Q: The target is the S1-like domain of translation initiation factor 1A from Aeropyrum pernix: GEMPLPSEDEGTMLCIVQRVVGAGFLEVLCTDGEVYMARIPGKMRRRVWMREGDVVLFLPWGTADKKGEVVYRYL

The starting binder is a nanobody, numbered sequentially along its chain: EVQLVESGGGLVQAGGSLRLSCAASGFPVRLRDMDWYRQAPGKQRVVVASIDPGGSTEYSNSVKGRFTISRDNAKNTVYLQMNSLKPEDTAVYYCAADDEEGPPYSSYKYWGQGTQVTVSS

The two are predicted to dock like this:
Amino acid sequence: GEMPLPSEDEGTMLCIVQRVVGAGFLEVLCTDGEVYMARIPGKMRRRVWMREGDVVLFLPWGTADKKGEVVYRYL
Amino acid sequence: EVQLVESGGGLVQAGGSLRLSCAASGFPVRLRDMDWYRQAPGKQRVVVASIDPGGSTEYSNSVKGRFTISRDNAKNTVYLQMNSLKPEDTAVYYCAADDEEGPPYSSYKYWGQGTQVTVSS
Repeated sequence: GEMPLPSEDEGTMLCIVQRVVGAGFLEVLCTDGEVYMARIPGKMRRRVWMREGDVVLFLPWGTADKKGEVVYRYL
Repeated sequence: EVQLVESGGGLVQAGGSLRLSCAASGFPVRLRDMDWYRQAPGKQRVVVASIDPGGSTEYSNSVKGRFTISRDNAKNTVYLQMNSLKPEDTAVYYCAADDEEGPPYSSYKYWGQGTQVTVSS
């Protein structure tokens, strides 16, 4: 498998889905101990069922609103 | 080979308008999720607009009502119409296409080179 790993150079980290918020967003708890609002990209939104306890690779946007984007869902 | 080439950036006064173009080759734009991202100096790229194969659009709150994503399937080109520009919109704008050939649980993207938009007050 080509399972990606979190990377400080790319700014990604592992997070656990805490809640499915709706409108294409998840609430995720990440390895830095912080909670973020994670956008589900359109490809994944149509094809992948996200639920509490799923592990995702997350890219924070670095904005004060603590948002970012899911880039991978682990099986 | 997938390629995305952005154009249309430039210097504009606050309140002005620009139209960005993203010419795509190697795939039909009508068959993929297509996005516009922007990256301000020292910040990460963030999505500002998306269009899916069905034509449904999505916008970030910061640009909703001011920016419009569209596509011309015959020209295989995606556009970003940017109105009522603010200095806060200053960034490099990137066109992106989802990697539809990859697994559904992955959202890797193809990226263009970017086009600079600078909004002066």

A: All structures and binding outcomes here are computed predictions, not measurements.

Q: What do the binder replacements L31S, E58D, G102T and S106V do together?

A: L31 has no lasting contact, while E58 forms salt bridges with target R39 and R45. In CDR3, the backbones of G102 and S106 hydrogen-bond to target K43, and S106 rests against target Y72. Computed binding goes up slightly, making this the working design. T102 adds a side-chain hydrogen bond to K43, V106 keeps serine's contacts, and binder P104 gains contact with target V48. These gains may offset the salt bridges lost at D58, though no replacement can be credited alone.

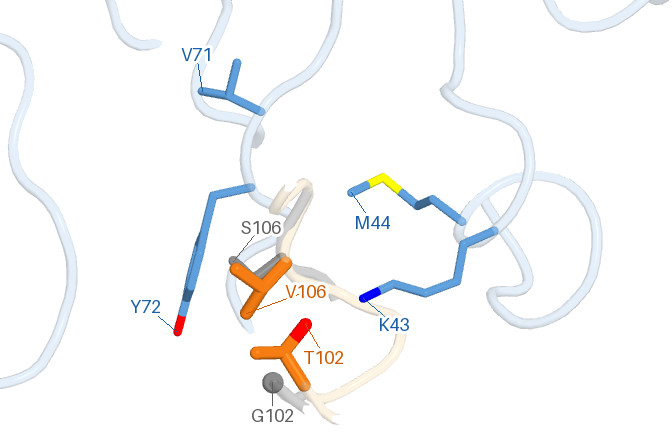
S106V and G102T near target K43 and Y72, with old side chains gray, new ones orange and target residues blue. These views use one predicted model apiece and draw its polar contacts as dashes; the discussion ignores those that don't recur across predictions.

Q: What about Y105T, V106M and S107V?

A: Y105 and V106 lie against target Y72, and S107 against P41 and V71; their backbones bond to target R73, K43 and V71, respectively. The variant comes out behind in the prediction, with no reliable bound arrangement. The replacements may disturb this segment's backbone pairing with the target strand.

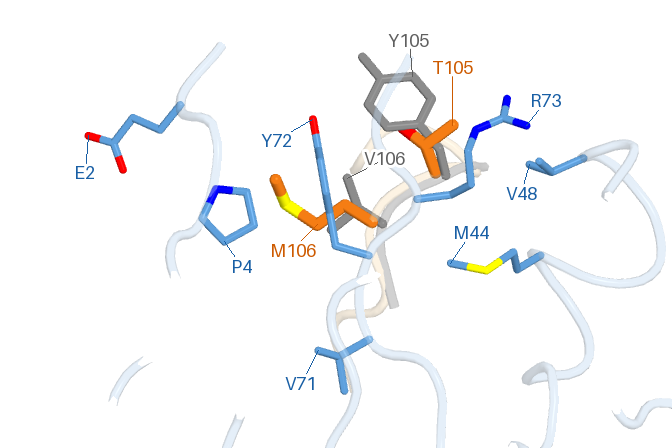
Y105T and V106M with target V71, Y72 and R73.

Q: And E101D, T102V and V106S?

A: E101 has no stable partner, T102 and V106 bond to target K43, and V106 also touches target Y72. Predicted binding is greatly reduced, and the binder's placement is uncertain. Valine lacks threonine's hydroxyl, but the starting design manages without it and with S106, so the cause is unclear.

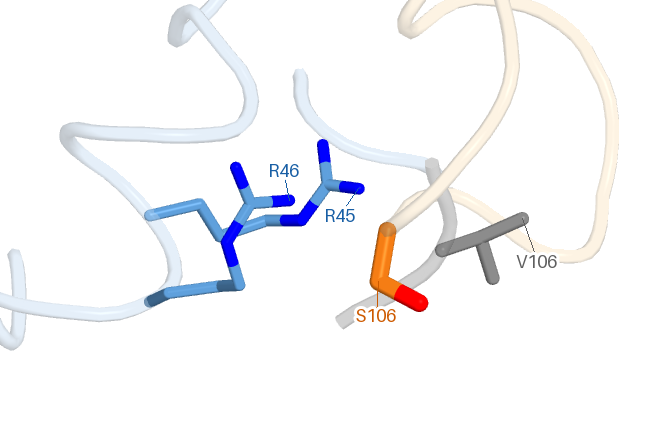
V106S with target R45 and R46, the earlier binder overlaid on the variant's pose.

Q: How does a variant with D99Q, P104E, Y105E and S107F fare?

A: D99's backbone bonds to target K43, P104 touches target R47 and V48, and Y105 and S107 pair with the target strand. Computed binding goes down sharply, leaving no trustworthy pose. Charges in place of packing rings, or bulk in place of a small serine, could each be responsible.

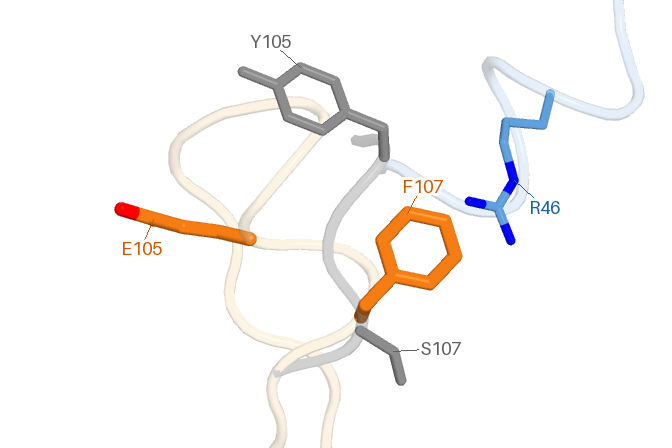
S107F and Y105E with target R46, the earlier binder overlaid on the variant's pose.

Q: What happens with P103G, Y105G and S107D?

A: The old residues make backbone bonds to target K43, R73 and V71, and Y105 leans on target Y72. This set is predicted to weaken binding greatly. No dependable complex emerges, perhaps because the glycines loosen the loop while removing its aromatic packing.

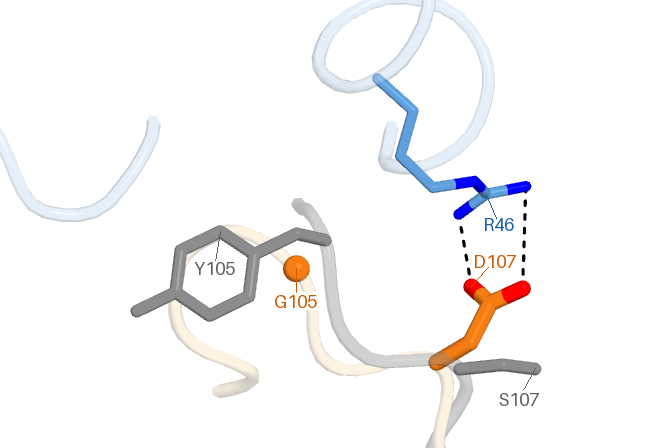
S107D and Y105G with target R46, the earlier binder overlaid on the variant's pose.

Q: What about E100F, T102G and K109Y?

A: E100 touches target K43 and forms salt bridges with R46 and R47, T102 bonds to K43, and K109 sits near the like-charged target R39. The variant comes out far behind in the prediction, without a settled pose. Losing the acid beside two arginines plausibly outweighs any relief of repulsion at 109.

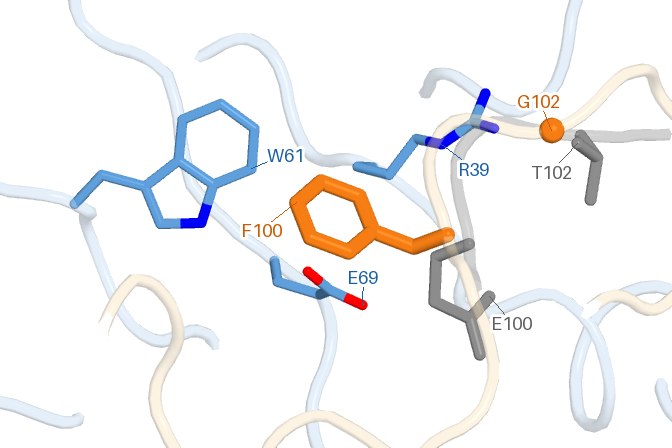
E100F and T102G with target R39, W61 and E69, the earlier binder overlaid on the variant's pose.

Q: And T102Y alone?

A: T102 holds target K43 through both backbone and side chain. Predicted binding is essentially unchanged, so threonine stays. Tyrosine keeps only the backbone bond, binder D99 trades its backbone bond to K43 for a salt bridge, and binder P53 and E100 lose target R46. The threonine's hydroxyl bond therefore seems dispensable.

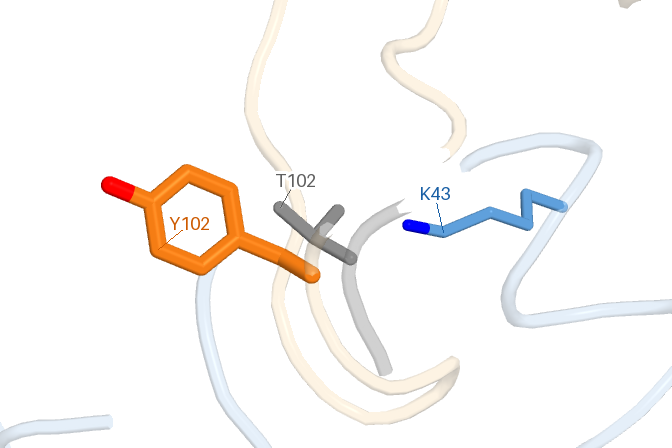
T102Y with target K43.

Q: What do P103S, P104G, Y105S and V106G do?

A: This stretch lies against target R47, V48 and Y72, with backbone bonds to K43 and R73. Computed binding goes down steeply, and the binder cannot be placed with confidence. Backbone bonds need no particular side chain in principle, but the prolines and larger residues probably hold the loop in shape to make them.

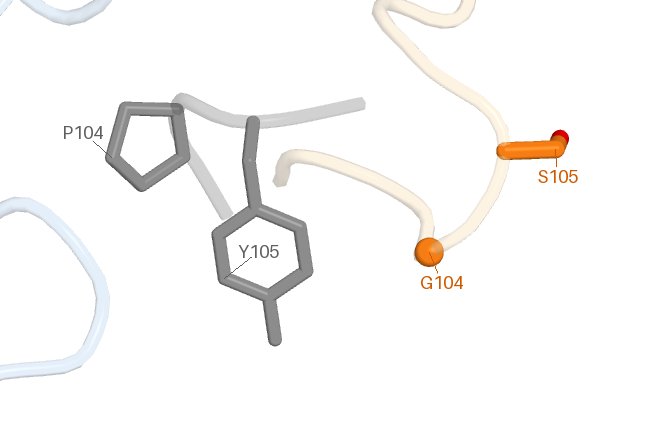
Y105S and P104G, the earlier binder overlaid on the variant's pose.

Q: How about D33W, P103D, V106M and K109N?

A: D33, in CDR1, touches target G42 and pairs with R46. P103 and V106 bond to target K43, V106 meets Y72, and K109 is near target R39. Predicted binding is greatly reduced, with no clear docking position. A bulky tryptophan cannot replace the salt bridge, although the CDR3 changes may matter as much.

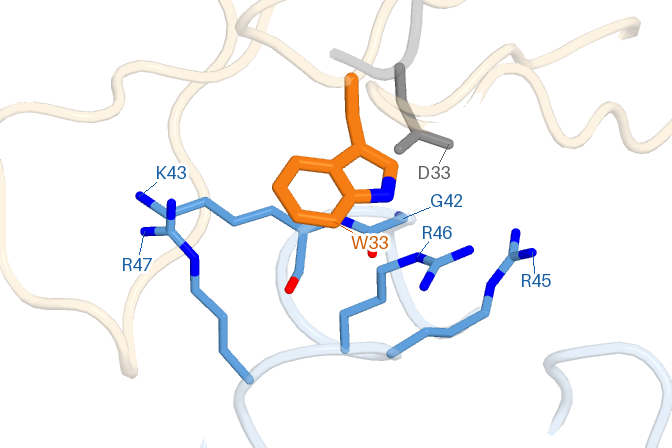
D33W with target G42, K43 and R46.

Q: What comes of R30S, S56N and D98E?

A: R30 in CDR1 and S56 in CDR2 have no lasting contacts; D98 touches target K43 and bonds to its backbone. The variant comes out far ahead in the prediction and becomes the working design. E98 reaches target P41 and bonds to the backbones of G42 and K43, while binder D35 loses a salt bridge to target R39 and binder P53 leaves R46. Glutamate's extra reach may help, but S30 and N56 could contribute without any steady contact.

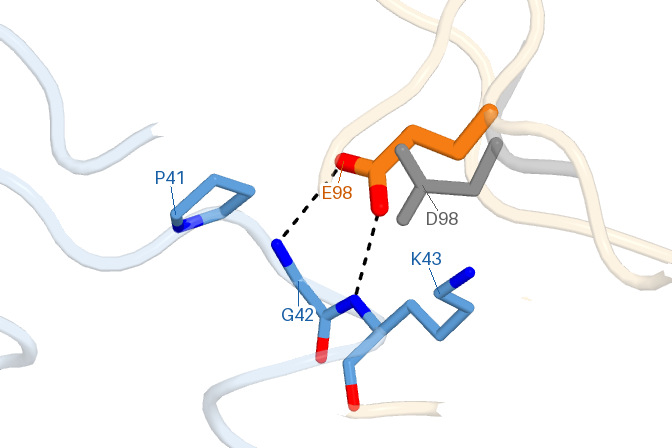
D98E with target P41, G42 and K43.

Q: Does G54D change anything?

A: G54, in CDR2, has no regular target partner. Predicted binding is about the same, and glycine is kept. D54 finds no partner either. Binder D35 regains target R39, and E98 swaps its contacts for a salt bridge with target K43, suggesting that this glutamate has more than one workable arrangement.

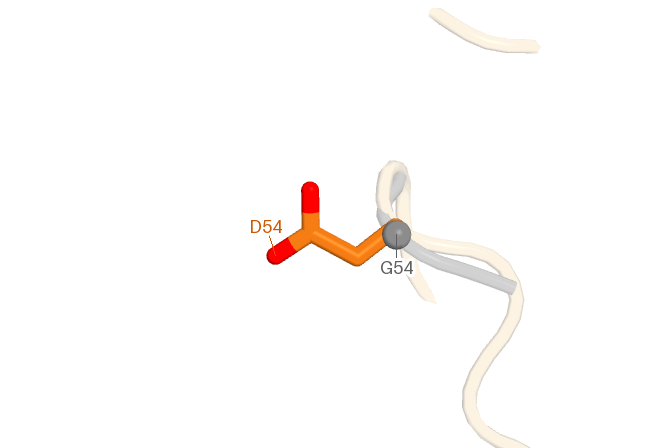
G54D on the binder.

Q: What about E98D, Y105W and V106W?

A: E98 engages target P41 through K43. Y105 touches target Y72 and L75, V106 also meets Y72, and both make backbone bonds. Computed binding goes down a long way. The tryptophans keep Y72 and the backbone bonds, and W106 reaches target P4, but D98 contacts only K43 and binder Q44 loses target W61. The shorter acid or the bulky rings may be costly; with salt bridges also gained elsewhere, the contacts give no clear explanation.

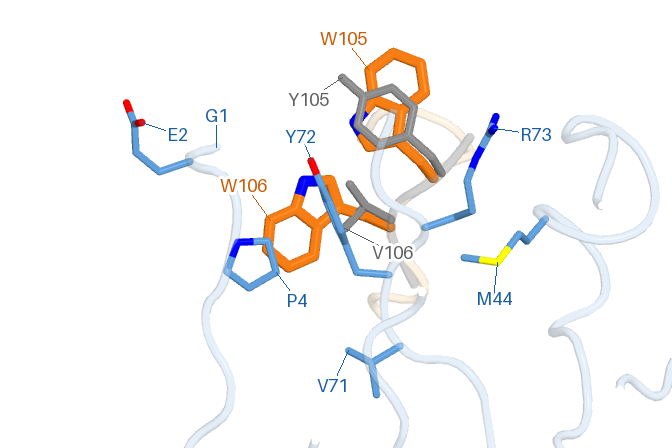
Y105W and V106W with target P4, Y72 and R73.

Q: And E100L by itself?

A: E100 lies against target K43 and pairs with R46 and R47. The replacement is predicted to weaken binding greatly, and no convincing pose remains. Leucine offers similar bulk without charge, so this isolated change suggests that the basic helix favors an acid here.

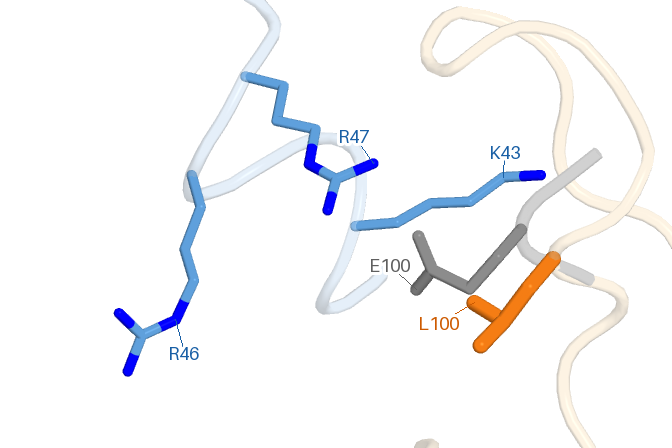
E100L with target K43, R46 and R47.

Q: What does Y105F do?

A: Y105 touches target Y72 and L75 and pairs with the backbone of R73. Predicted binding is roughly unchanged, so tyrosine remains. Phenylalanine keeps Y72 and the backbone bond, implying that the hydroxyl matters little. Elsewhere, binder D35 and D52 gain salt bridges, and E98 again trades its contacts for one with target K43.

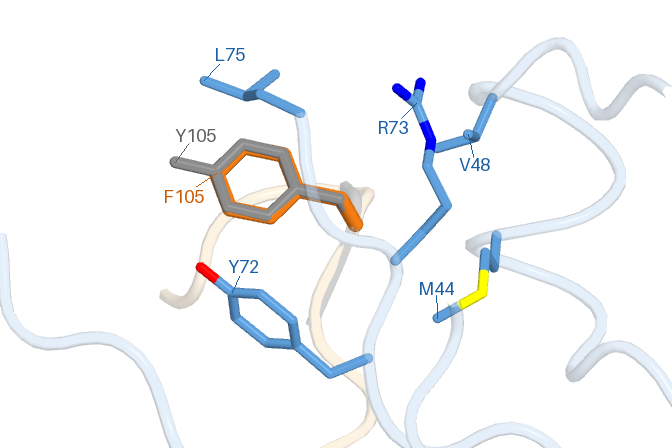
Y105F with target Y72, R73 and L75.

Q: How about Y108K?

A: Y108, in CDR3, makes no persistent target contact. Predicted binding is improved, and this becomes the working design. K108 has no steady contact either, but binder D33 gains a bond to the backbone of target K43, and E98 switches to the K43 salt bridge. That switch also occurs in neutral variants, so the contacts do not settle the cause; an indirect effect on the loop is possible.

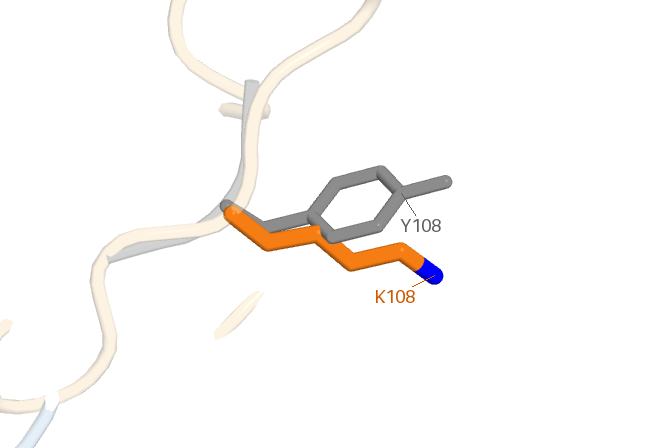
Y108K on the binder.

Q: And D52H, P104M and Y105F?

A: D52, in CDR2, only grazes target R46, P104 rests on R47, and Y105 engages Y72 and R73. The variant comes out far behind in the prediction. Yet M104 adds target V48, F105 keeps tyrosine's contacts, H52 brushes G42 and R46, and salt bridges appear elsewhere, so the contacts do not explain the drop. Since Y105F alone is neutral earlier, losing proline's rigidity or the acid at 52 seems the likelier cause.

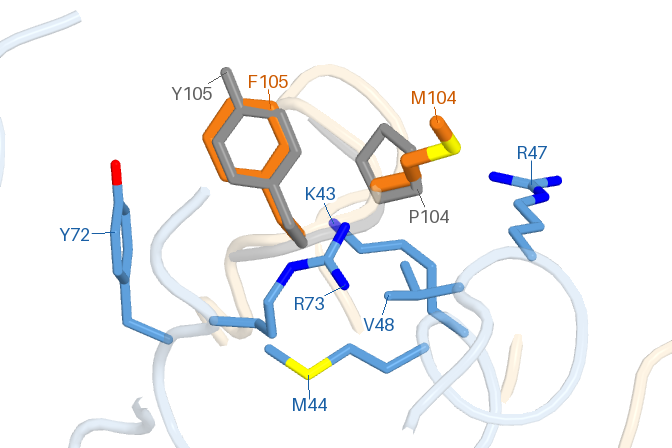
Y105F and P104M with target R47, V48, Y72 and R73.

Q: Which design is best overall?

A: The one carrying R30S, L31S, S56N, E58D, D98E, G102T, S106V and Y108K. Its predicted binding is greatly improved over the start, with moderate confidence in the modelled interface. Its sequence is: EVQLVESGGGLVQAGGSLRLSCAASGFPVSSRDMDWYRQAPGKQRVVVASIDPGGNTDYSNSVKGRFTISRDNAKNTVYLQMNSLKPEDTAVYYCAAEDEETPPYVSKKYWGQGTQVTVSS

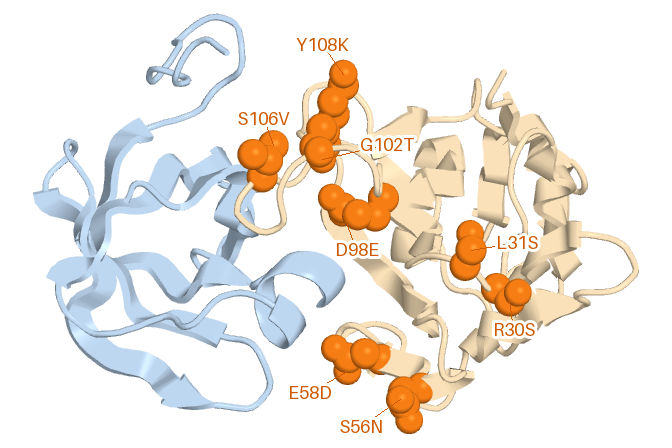
The whole complex, with the target pale blue, the binder pale orange and side chains that differ from the start as orange spheres.

Q: What does this target want from a binder?

A: The predictions favor acids facing the target's basic helix: binder D33 at R46, E98 at K43 and E100 at R47, with the most direct evidence for E100. Target K43 also bonds to the binder's backbone at 99, 102, 103 and 106, in a loop probably braced by P103 and P104.

Along the target's V71 to R73 strand, they favor tyrosine or phenylalanine at binder 105, a compact valine or serine at 106, and serine at 107. Lysine is preferred to tyrosine at 108, apparently indirectly. Binder Q44, V46 and V47 cover target W61, binder D35 and S50 hold target R39, and binder Y37 bonds to target E69, though no variant tests these positions.

The predictions argue against a hydrophobic residue at 100. They also disfavor variants that replace the loop's prolines, remove the ring at 105, or add bulk at 33, 106 or 107, although those warnings rest on combined replacements.